The binder covers a largely helical surface on the TAFH domain of mouse transcription initiation factor TFIID subunit 4B, where leucine, phenylalanine and methionine side chains lie among polar ones. The binder is a nanobody, with three variable loops called CDR1, CDR2 and CDR3.

Target sequence: ENVKKCKNFLSMLIKLACSGSQSPEMGQNVKRLVEQLLDAEIEAEEFTRKLYIELKSAPQPHLVPFLKKSVVALRQLLPNSQSFIENCVKEVSGDVVI

Starting nanobody: AVQLQASGGGFVQPGGSLRLSCAASGFTISDYFMGWFRQAPGKEREFVSAIFTFVHFPYYADSVKGRFTISRDNSKNTVYLQMNSLRAEDTATYYCAARSFFGDLGNEEYYYWGQGTQVTVSS

Backbone model:
Amino acid sequence: ENVKKCKNFLSMLIKLACSGSQSPEMGQNVKRLVEQLLDAEIEAEEFTRKLYIELKSAPQPHLVPFLKKSVVALRQLLPNSQSFIENCVKEVSGDVVI
Amino acid sequence: AVQLQASGGGFVQPGGSLRLSCAASGFTISDYFMGWFRQAPGKEREFVSAIFTFVHFPYYADSVKGRFTISRDNSKNTVYLQMNSLRAEDTATYYCAARSFFGDLGNEEYYYWGQGTQVTVSS
Repeated sequence: ENVKKCKNFLSMLIKLACSGSQSPEMGQNVKRLVEQLLDAEIEAEEFTRKLYIELKSAPQPHLVPFLKKSVVALRQLLPNSQSFIENCVKEVSGDVVI
Repeated sequence: AVQLQASGGGFVQPGGSLRLSCAASGFTISDYFMGWFRQAPGKEREFVSAIFTFVHFPYYADSVKGRFTISRDNSKNTVYLQMNSLRAEDTATYYCAARSFFGDLGNEEYYYWGQGTQVTVSS
């Protein structure tokens, strides 16, 4: 379902950004963006724009529509944005994501 | 049918460079997490590098950080591994693999594997 896909996407972003191959600043910035998105402080467009800047990534045309479909429902399912983020960081172990 | 075609291996001296390619068919790599693994004779397969192709977000095993660079070209449906400063320890068969990102939730194993390409680093 789109909600589970959204959760997996955000989890994967945090795990990759906090991995040992990335700068510490990238990990903190990505965690902040995900927290703001889950807390409804920013929405899909602003989240995506800032994410592309942080990752120096080319825009991907389907990311905003994907997030718009699913993030509102995900906010309702997650009991605590900070707990979600902390669990993702805790799962960063070994040499393979997840 | 889904295929991952790995190529670009060969013989190289220590300190040399090679560039591996992984061309995908039967699926669009932008919907997948793409990775490189390697296996030397008598050893278990080990993770080398992966890229979240939906955004350009690479990840590396500690043993290859600073020497290897993973990249993708979504228009060619292809992932690359640039290997620099090669060492004898890098000798292995290198495999390209794909894991669904937007597909079946809860299945976090790599689904599709290509045949390997041999990399031999020897003086």

All structures and binding changes here are computed rather than measured, and reflect how a structure prediction model rates each variant's interface. Numbering is sequential along each chain and follows no antibody scheme. Mutated positions always belong to the binder, and the residues they contact to the target.

Q: Step 1 changes F to Y at position 33 in CDR1 and Y to W at position 111 in CDR3. F33 rests on target L16, while Y111 has no steady partner. What happens?

A: The model finds this variant slightly less likely to bind, so the starting design remains the running best. It cannot place the variant reliably, and neither mutation can be singled out.

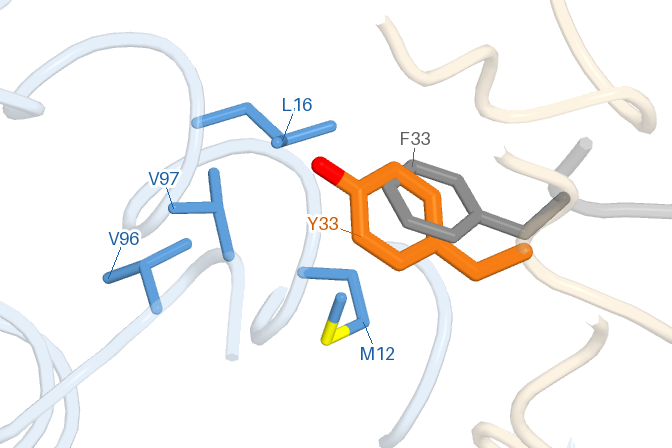
F to Y at position 33 near target M12, L16 and V97, with the old side chain gray, the new one orange and target residues blue. Throughout, dashed lines are the polar contacts of just the one model drawn; some don't hold up in repeat predictions, and the text doesn't count them.

Q: Step 2 changes F to Y at position 52 in CDR2 and F to M at position 101 in CDR3. Both old rings touch target F9, with F52 also on L16 and F101 on M12. How does it fare?

A: Binding is predicted to be less likely, and both mutations are dropped. No dependable structure emerges, though a hydroxyl at position 52 might be costly among such nonpolar neighbors.

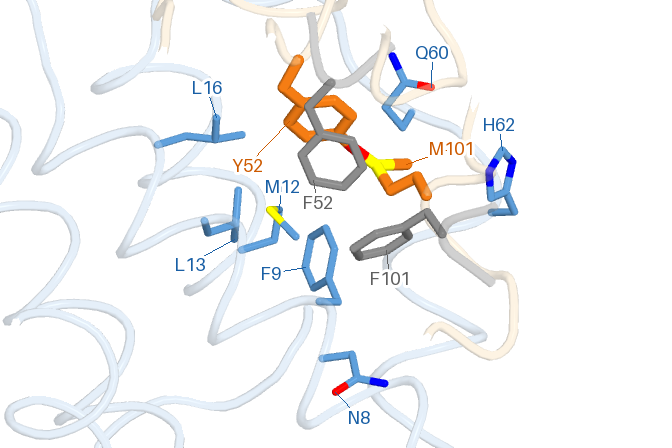
F to Y at position 52 and F to M at position 101, with target F9, M12 and L16.

Q: Step 3 changes V to I at position 55 in CDR2 and F to L at position 102 in CDR3. V55 meets target L55, and F102 lies against K5 and F66. What follows?

A: The variant is slightly more likely to bind, by the model, and becomes the running best. I55 reaches target F9 and makes a backbone hydrogen bond to S57. L102 keeps the old partners and adds a backbone hydrogen bond to K5. Either mutation could be improving the fit.

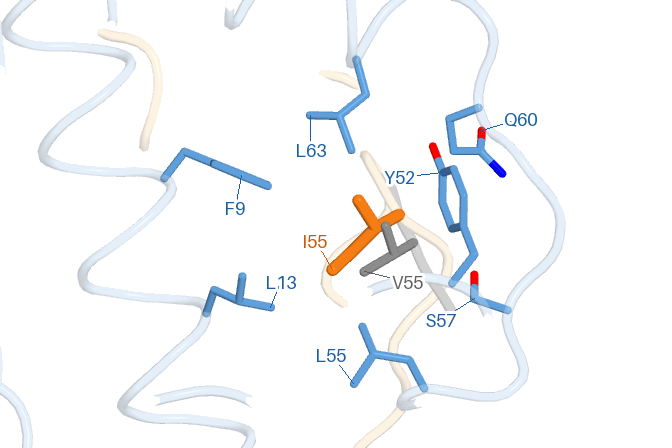
V to I at position 55, with target F9, L55 and S57.

Q: Step 4 changes F to L at position 57 in CDR2 and R to Y at position 99 in CDR3. F57 spans target L13, L16, A17, Q22, M26 and L55, while R99 grazes M12, V97 and I98. What is the effect?

A: The predicted chance of binding is about the same, and the running best stands. The nanobody shifts, leaving L57 on target L55 and Y99 on M12. New contacts may offset those lost with the ring.

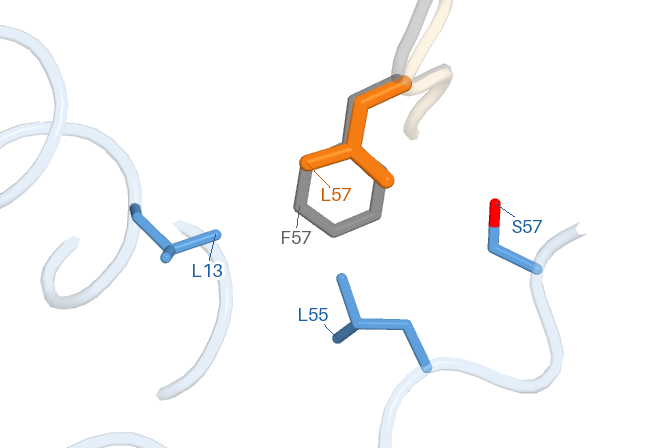
F to L at position 57 near target L13, L55 and S57, with the old binder overlaid on the new pose.

Q: Step 5 changes only F to L at position 52, where the ring sits against target F9, M12 and L16. How does leucine compare?

A: Leucine makes binding more likely in the model and is carried forward. It touches the same target residues, so contacts alone do not explain the gain. A smaller, fully nonpolar side chain may settle more easily here.

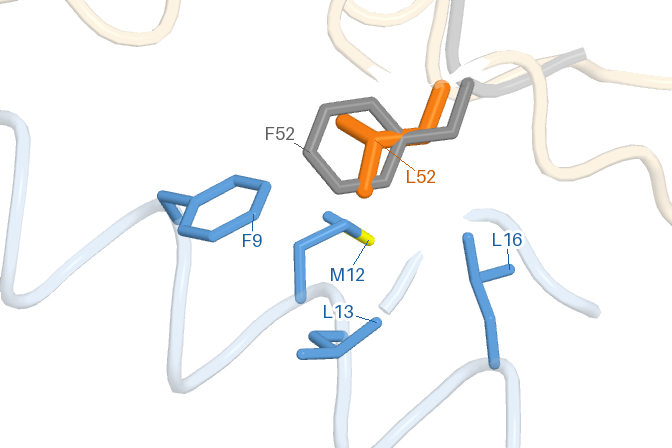
F to L at position 52, with target F9, M12 and L16.

Q: Step 6 changes F to G at position 54 and Y to A at position 59, both in CDR2, and R to F at position 99. F54 contacts target F9, H62 and F66, and Y59 contacts L16, S19 and S21. R99 hydrogen-bonds to the V97 backbone, near the like-charged K15. What results?

A: By the model, binding is far less likely, and the mutations are discarded. The complex has no trustworthy arrangement. Removing both CDR2 rings plausibly strips away packing surface, but the mutations' effects cannot be separated.

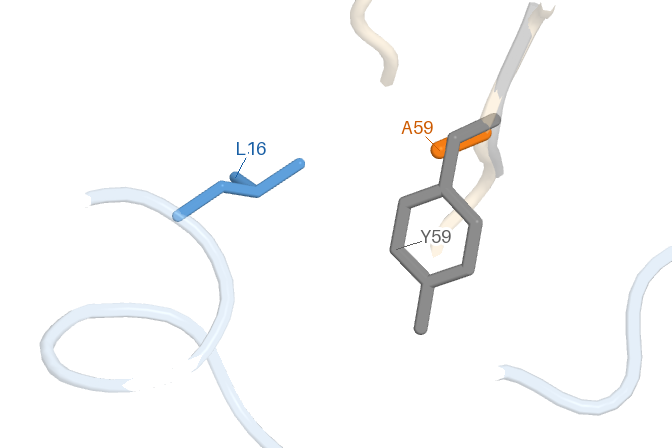
Y to A at position 59 near target L16, with the old binder overlaid on the new pose.

Q: Step 7 changes F to V at position 54 and F to V at position 101. F54 lies on target F9, H62 and F66, while F101 touches M12 and makes a backbone hydrogen bond to N8. What happens?

A: This variant is predicted to be less likely to bind and is set aside. V54 meets target Q60, with a backbone hydrogen bond, and V101 meets F9. The nanobody moves and its L52 loses F9 and M12, which may account for the decline.

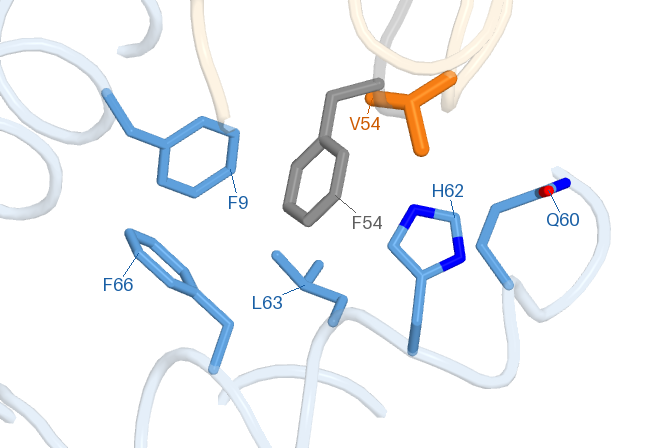
F to V at position 54, with target F9, Q60 and H62.

Q: Step 8 changes F to V at positions 54 and 101, and Y to W at position 111. The phenylalanines start with the same partners as before, and Y111 only brushes target V97. What happens with this combination?

A: The model rates it more likely to bind, making it the running best. W111 lies against target V97 and hydrogen-bonds to the I98 backbone. V54 contacts F9, Q60 and L63, bonding backbone to backbone with Q60, and V101 touches F9. Only W111 distinguishes this variant from step 7, so it earns the credit in this setting, perhaps by anchoring the target's C-terminal tail.

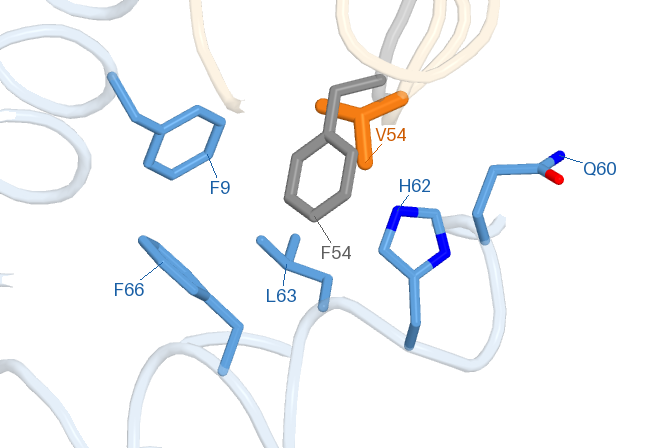
F to V at position 54, with target F9, Q60 and L63.

Q: Step 9 changes V to S at position 54 and W to Y at position 111. V54 holds target F9, Q60 and L63, and W111 holds V97 and I98. How does it fare?

A: Binding becomes far less likely, by the model, so V54 and W111 stay. There is no reliable structure to inspect. Steps 7 and 8 implicate the loss of tryptophan, and polar serine may add to the cost.

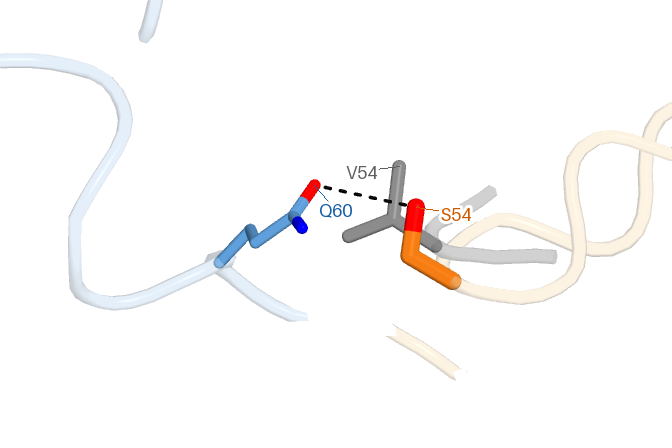
V to S at position 54 near target Q60, with the old binder overlaid on the new pose.

Q: Step 10 changes F to Y at position 33 alone. F33 presses against target M12 and L16. What does the hydroxyl do?

A: It lowers the predicted likelihood of binding, and the running best is unchanged. Y33 keeps those partners and adds V97, but binder L52 loses M12 and V54 loses F9. These indirect losses may outweigh the local gain.

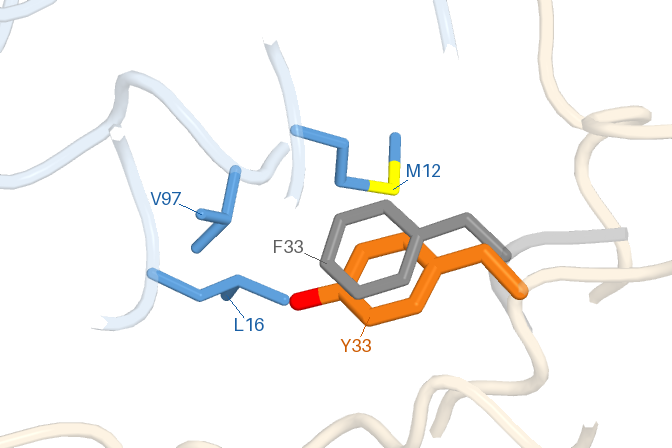
F to Y at position 33, with target M12, L16 and V97.

Q: Step 11 changes G to Y at position 103 and D to H at position 104, both in CDR3. G103 skims target K5, while D104 forms a salt bridge with K5 and sits near the like-charged E1. What follows?

A: The variant is far less likely to bind in the model and is rejected. Y103 leans on target N8, and H104 scarcely reaches K4. The salt bridge disappears, as does binder D31's hydrogen bond to H62. The added bulk may unsettle the loop, though the cause is not isolated.

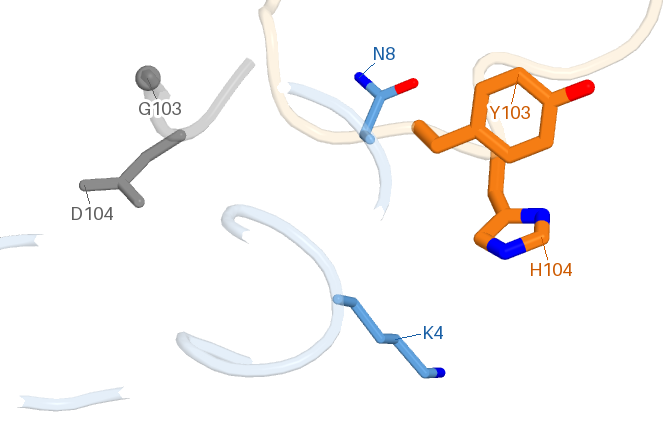
G to Y at position 103 and D to H at position 104 near target K4 and N8, with the old binder overlaid on the new pose.

Q: Step 12 changes F to Y at position 33, H to E at position 56 in CDR2, and F to L at position 57. F33 touches target M12 and L16, H56 makes a backbone hydrogen bond to S57, and F57 covers L13, L16, A17, Q22, M26 and L55. What is the effect?

A: The model sees binding as about equally likely, and nothing is adopted. Y33 adds a hydrogen bond to the target V97 backbone, E56 only grazes S57 and A58, and L57 gives up L13 and M26. Gains and losses appear to cancel.

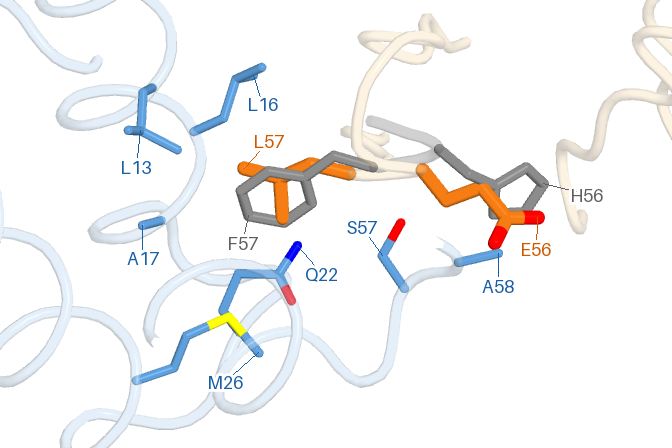
H to E at position 56 and F to L at position 57, with target L16, Q22 and S57.

Q: Step 13 changes L to N at position 105, a CDR3 residue with no lasting target contact. What results?

A: The variant is less likely to bind, by the model, so leucine stays. N105 hardly touches target K5, which explains little. Binder V54 loses its backbone bond with Q60, suggesting an indirect effect.

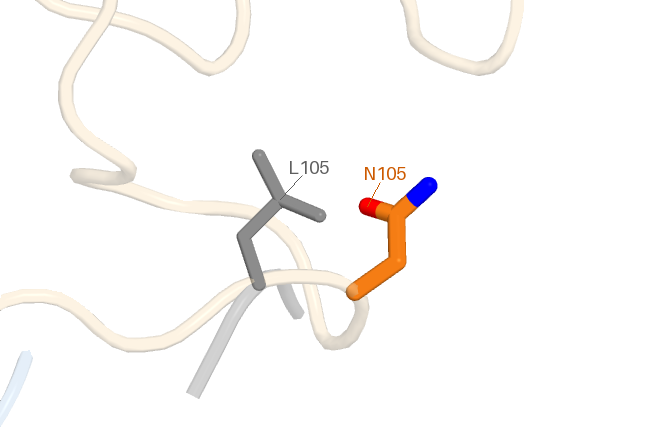
L to N at position 105, with the old binder overlaid on the new pose and no target residue close enough to draw.

Q: Step 14 changes F to Y at position 33, F to L at position 57 and D to G at position 104. F33 contacts target M12 and L16, F57 covers the patch around L13, L16 and M26, and D104 pairs with K5 near E1. How does it fare?

A: Predicted binding is slightly more likely, and all three mutations enter the running best. Y33 hydrogen-bonds to the target V97 backbone, L57 retains L16 and L55, and G104 just brushes K5. The salt bridge is evidently dispensable here. Glycine may relieve repulsion from E1 or let the loop relax, but it is not tested alone.

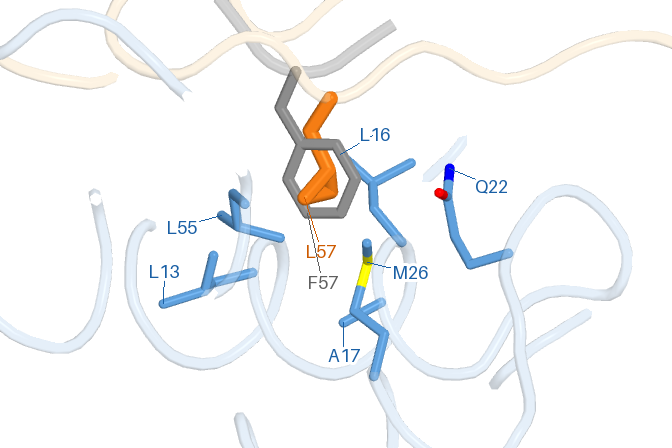
F to L at position 57, with target L13, L16, M26 and L55.

Q: Step 15 changes S to D at position 30 in CDR1 and G to S at position 106 in CDR3. S30 hydrogen-bonds to target H62, while G106 has no regular partner. What happens?

A: The model judges binding less likely, and neither mutation is kept. D30 touches H62 without the hydrogen bond, and S106 still lacks a partner. The lost bond or a stiffer CDR3 could be responsible.

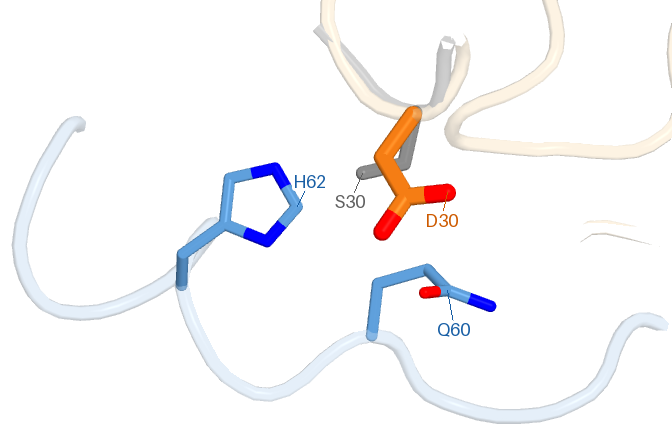
S to D at position 30, with target Q60 and H62.

Q: Step 16 changes L to F at position 102 and W to Y at position 111. L102 nestles among target F9, L63 and F66, and W111 rests on I98. What do these starting residues do now?

A: Together they make binding far less likely, by the model, and the running best holds. The variant cannot be placed with confidence. The result fits the earlier evidence for W111, and a ring may also crowd position 102.

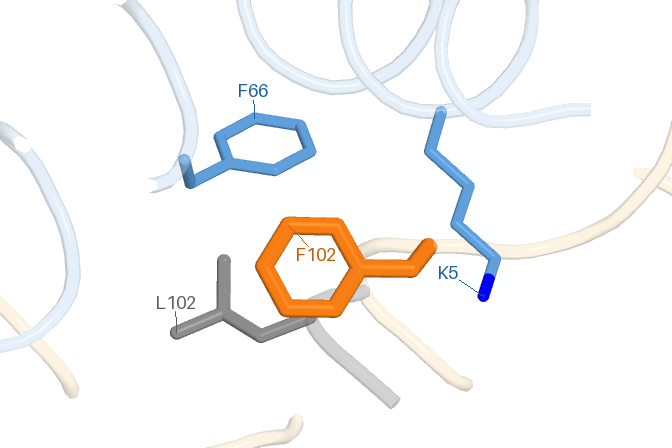
L to F at position 102 near target K5 and F66, with the old binder overlaid on the new pose.

Q: Step 17 changes H to D at position 56 and N to D at position 107 in CDR3. H56 has a backbone hydrogen bond to target S57, and N107 makes no steady contact. What follows?

A: This variant is predicted to be more likely to bind and becomes the running best. D56 only skims S57 and D107 has no stable partner, so their contacts do not explain the gain. Binder L52 regains F9 and I55 makes a backbone hydrogen bond to S57, hinting at a better-seated CDR2.

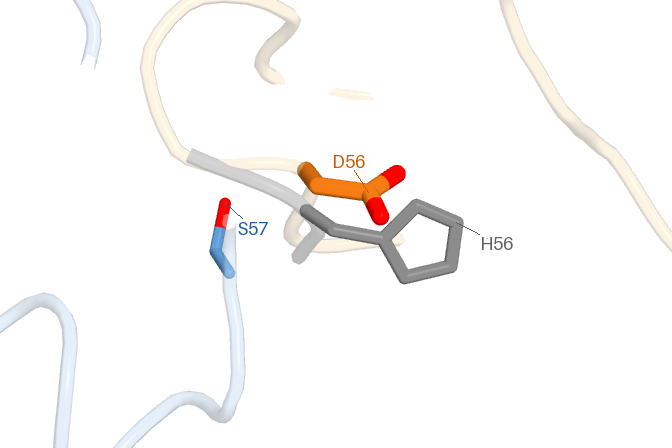
H to D at position 56, with target S57.

The design from step 17 is the best overall. By the model, it is far more likely to bind than the start, and its interface is predicted with confidence.

Final nanobody: AVQLQASGGGFVQPGGSLRLSCAASGFTISDYYMGWFRQAPGKEREFVSAILTVIDLPYYADSVKGRFTISRDNSKNTVYLQMNSLRAEDTATYYCAARSVLGGLGDEEYWYWGQGTQVTVSS

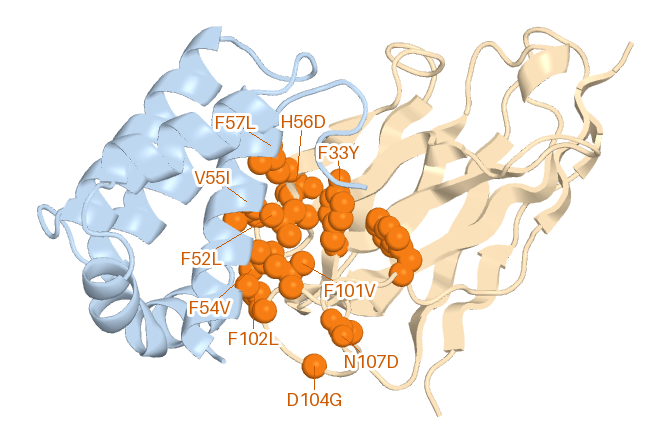
The final complex, with the target pale blue, the binder pale orange and side chains that differ from the start as orange spheres.

The predictions favor a binder that covers target F9, M12, L16, L55 and F66 with aliphatic side chains: L52, I55 and L57 in CDR2, and V101 and L102 in CDR3. Of these, only L52 is tested alone. Aromatic Y33 and Y59 flank target L16, while W111 joins framework F37 and F47 against target I98. Hydrogen bonds complete the interface, including binder D31 to H62, Y33 and R99 to the backbone of the target's tail, and the CDR2 backbone to Q22, Y52 and S57. The model also favors aspartates at positions 56 and 107 as a pair.

The predictions argue against giving up tryptophan at position 111 when positions 54 and 101 are valine, against introducing Y33 by itself, and against asparagine at position 105. With less certainty, because each comes with other mutations, they also disfavor tyrosine at position 52, glycine or serine at 54, aspartate at 30, and bulky residues at 103 and 104.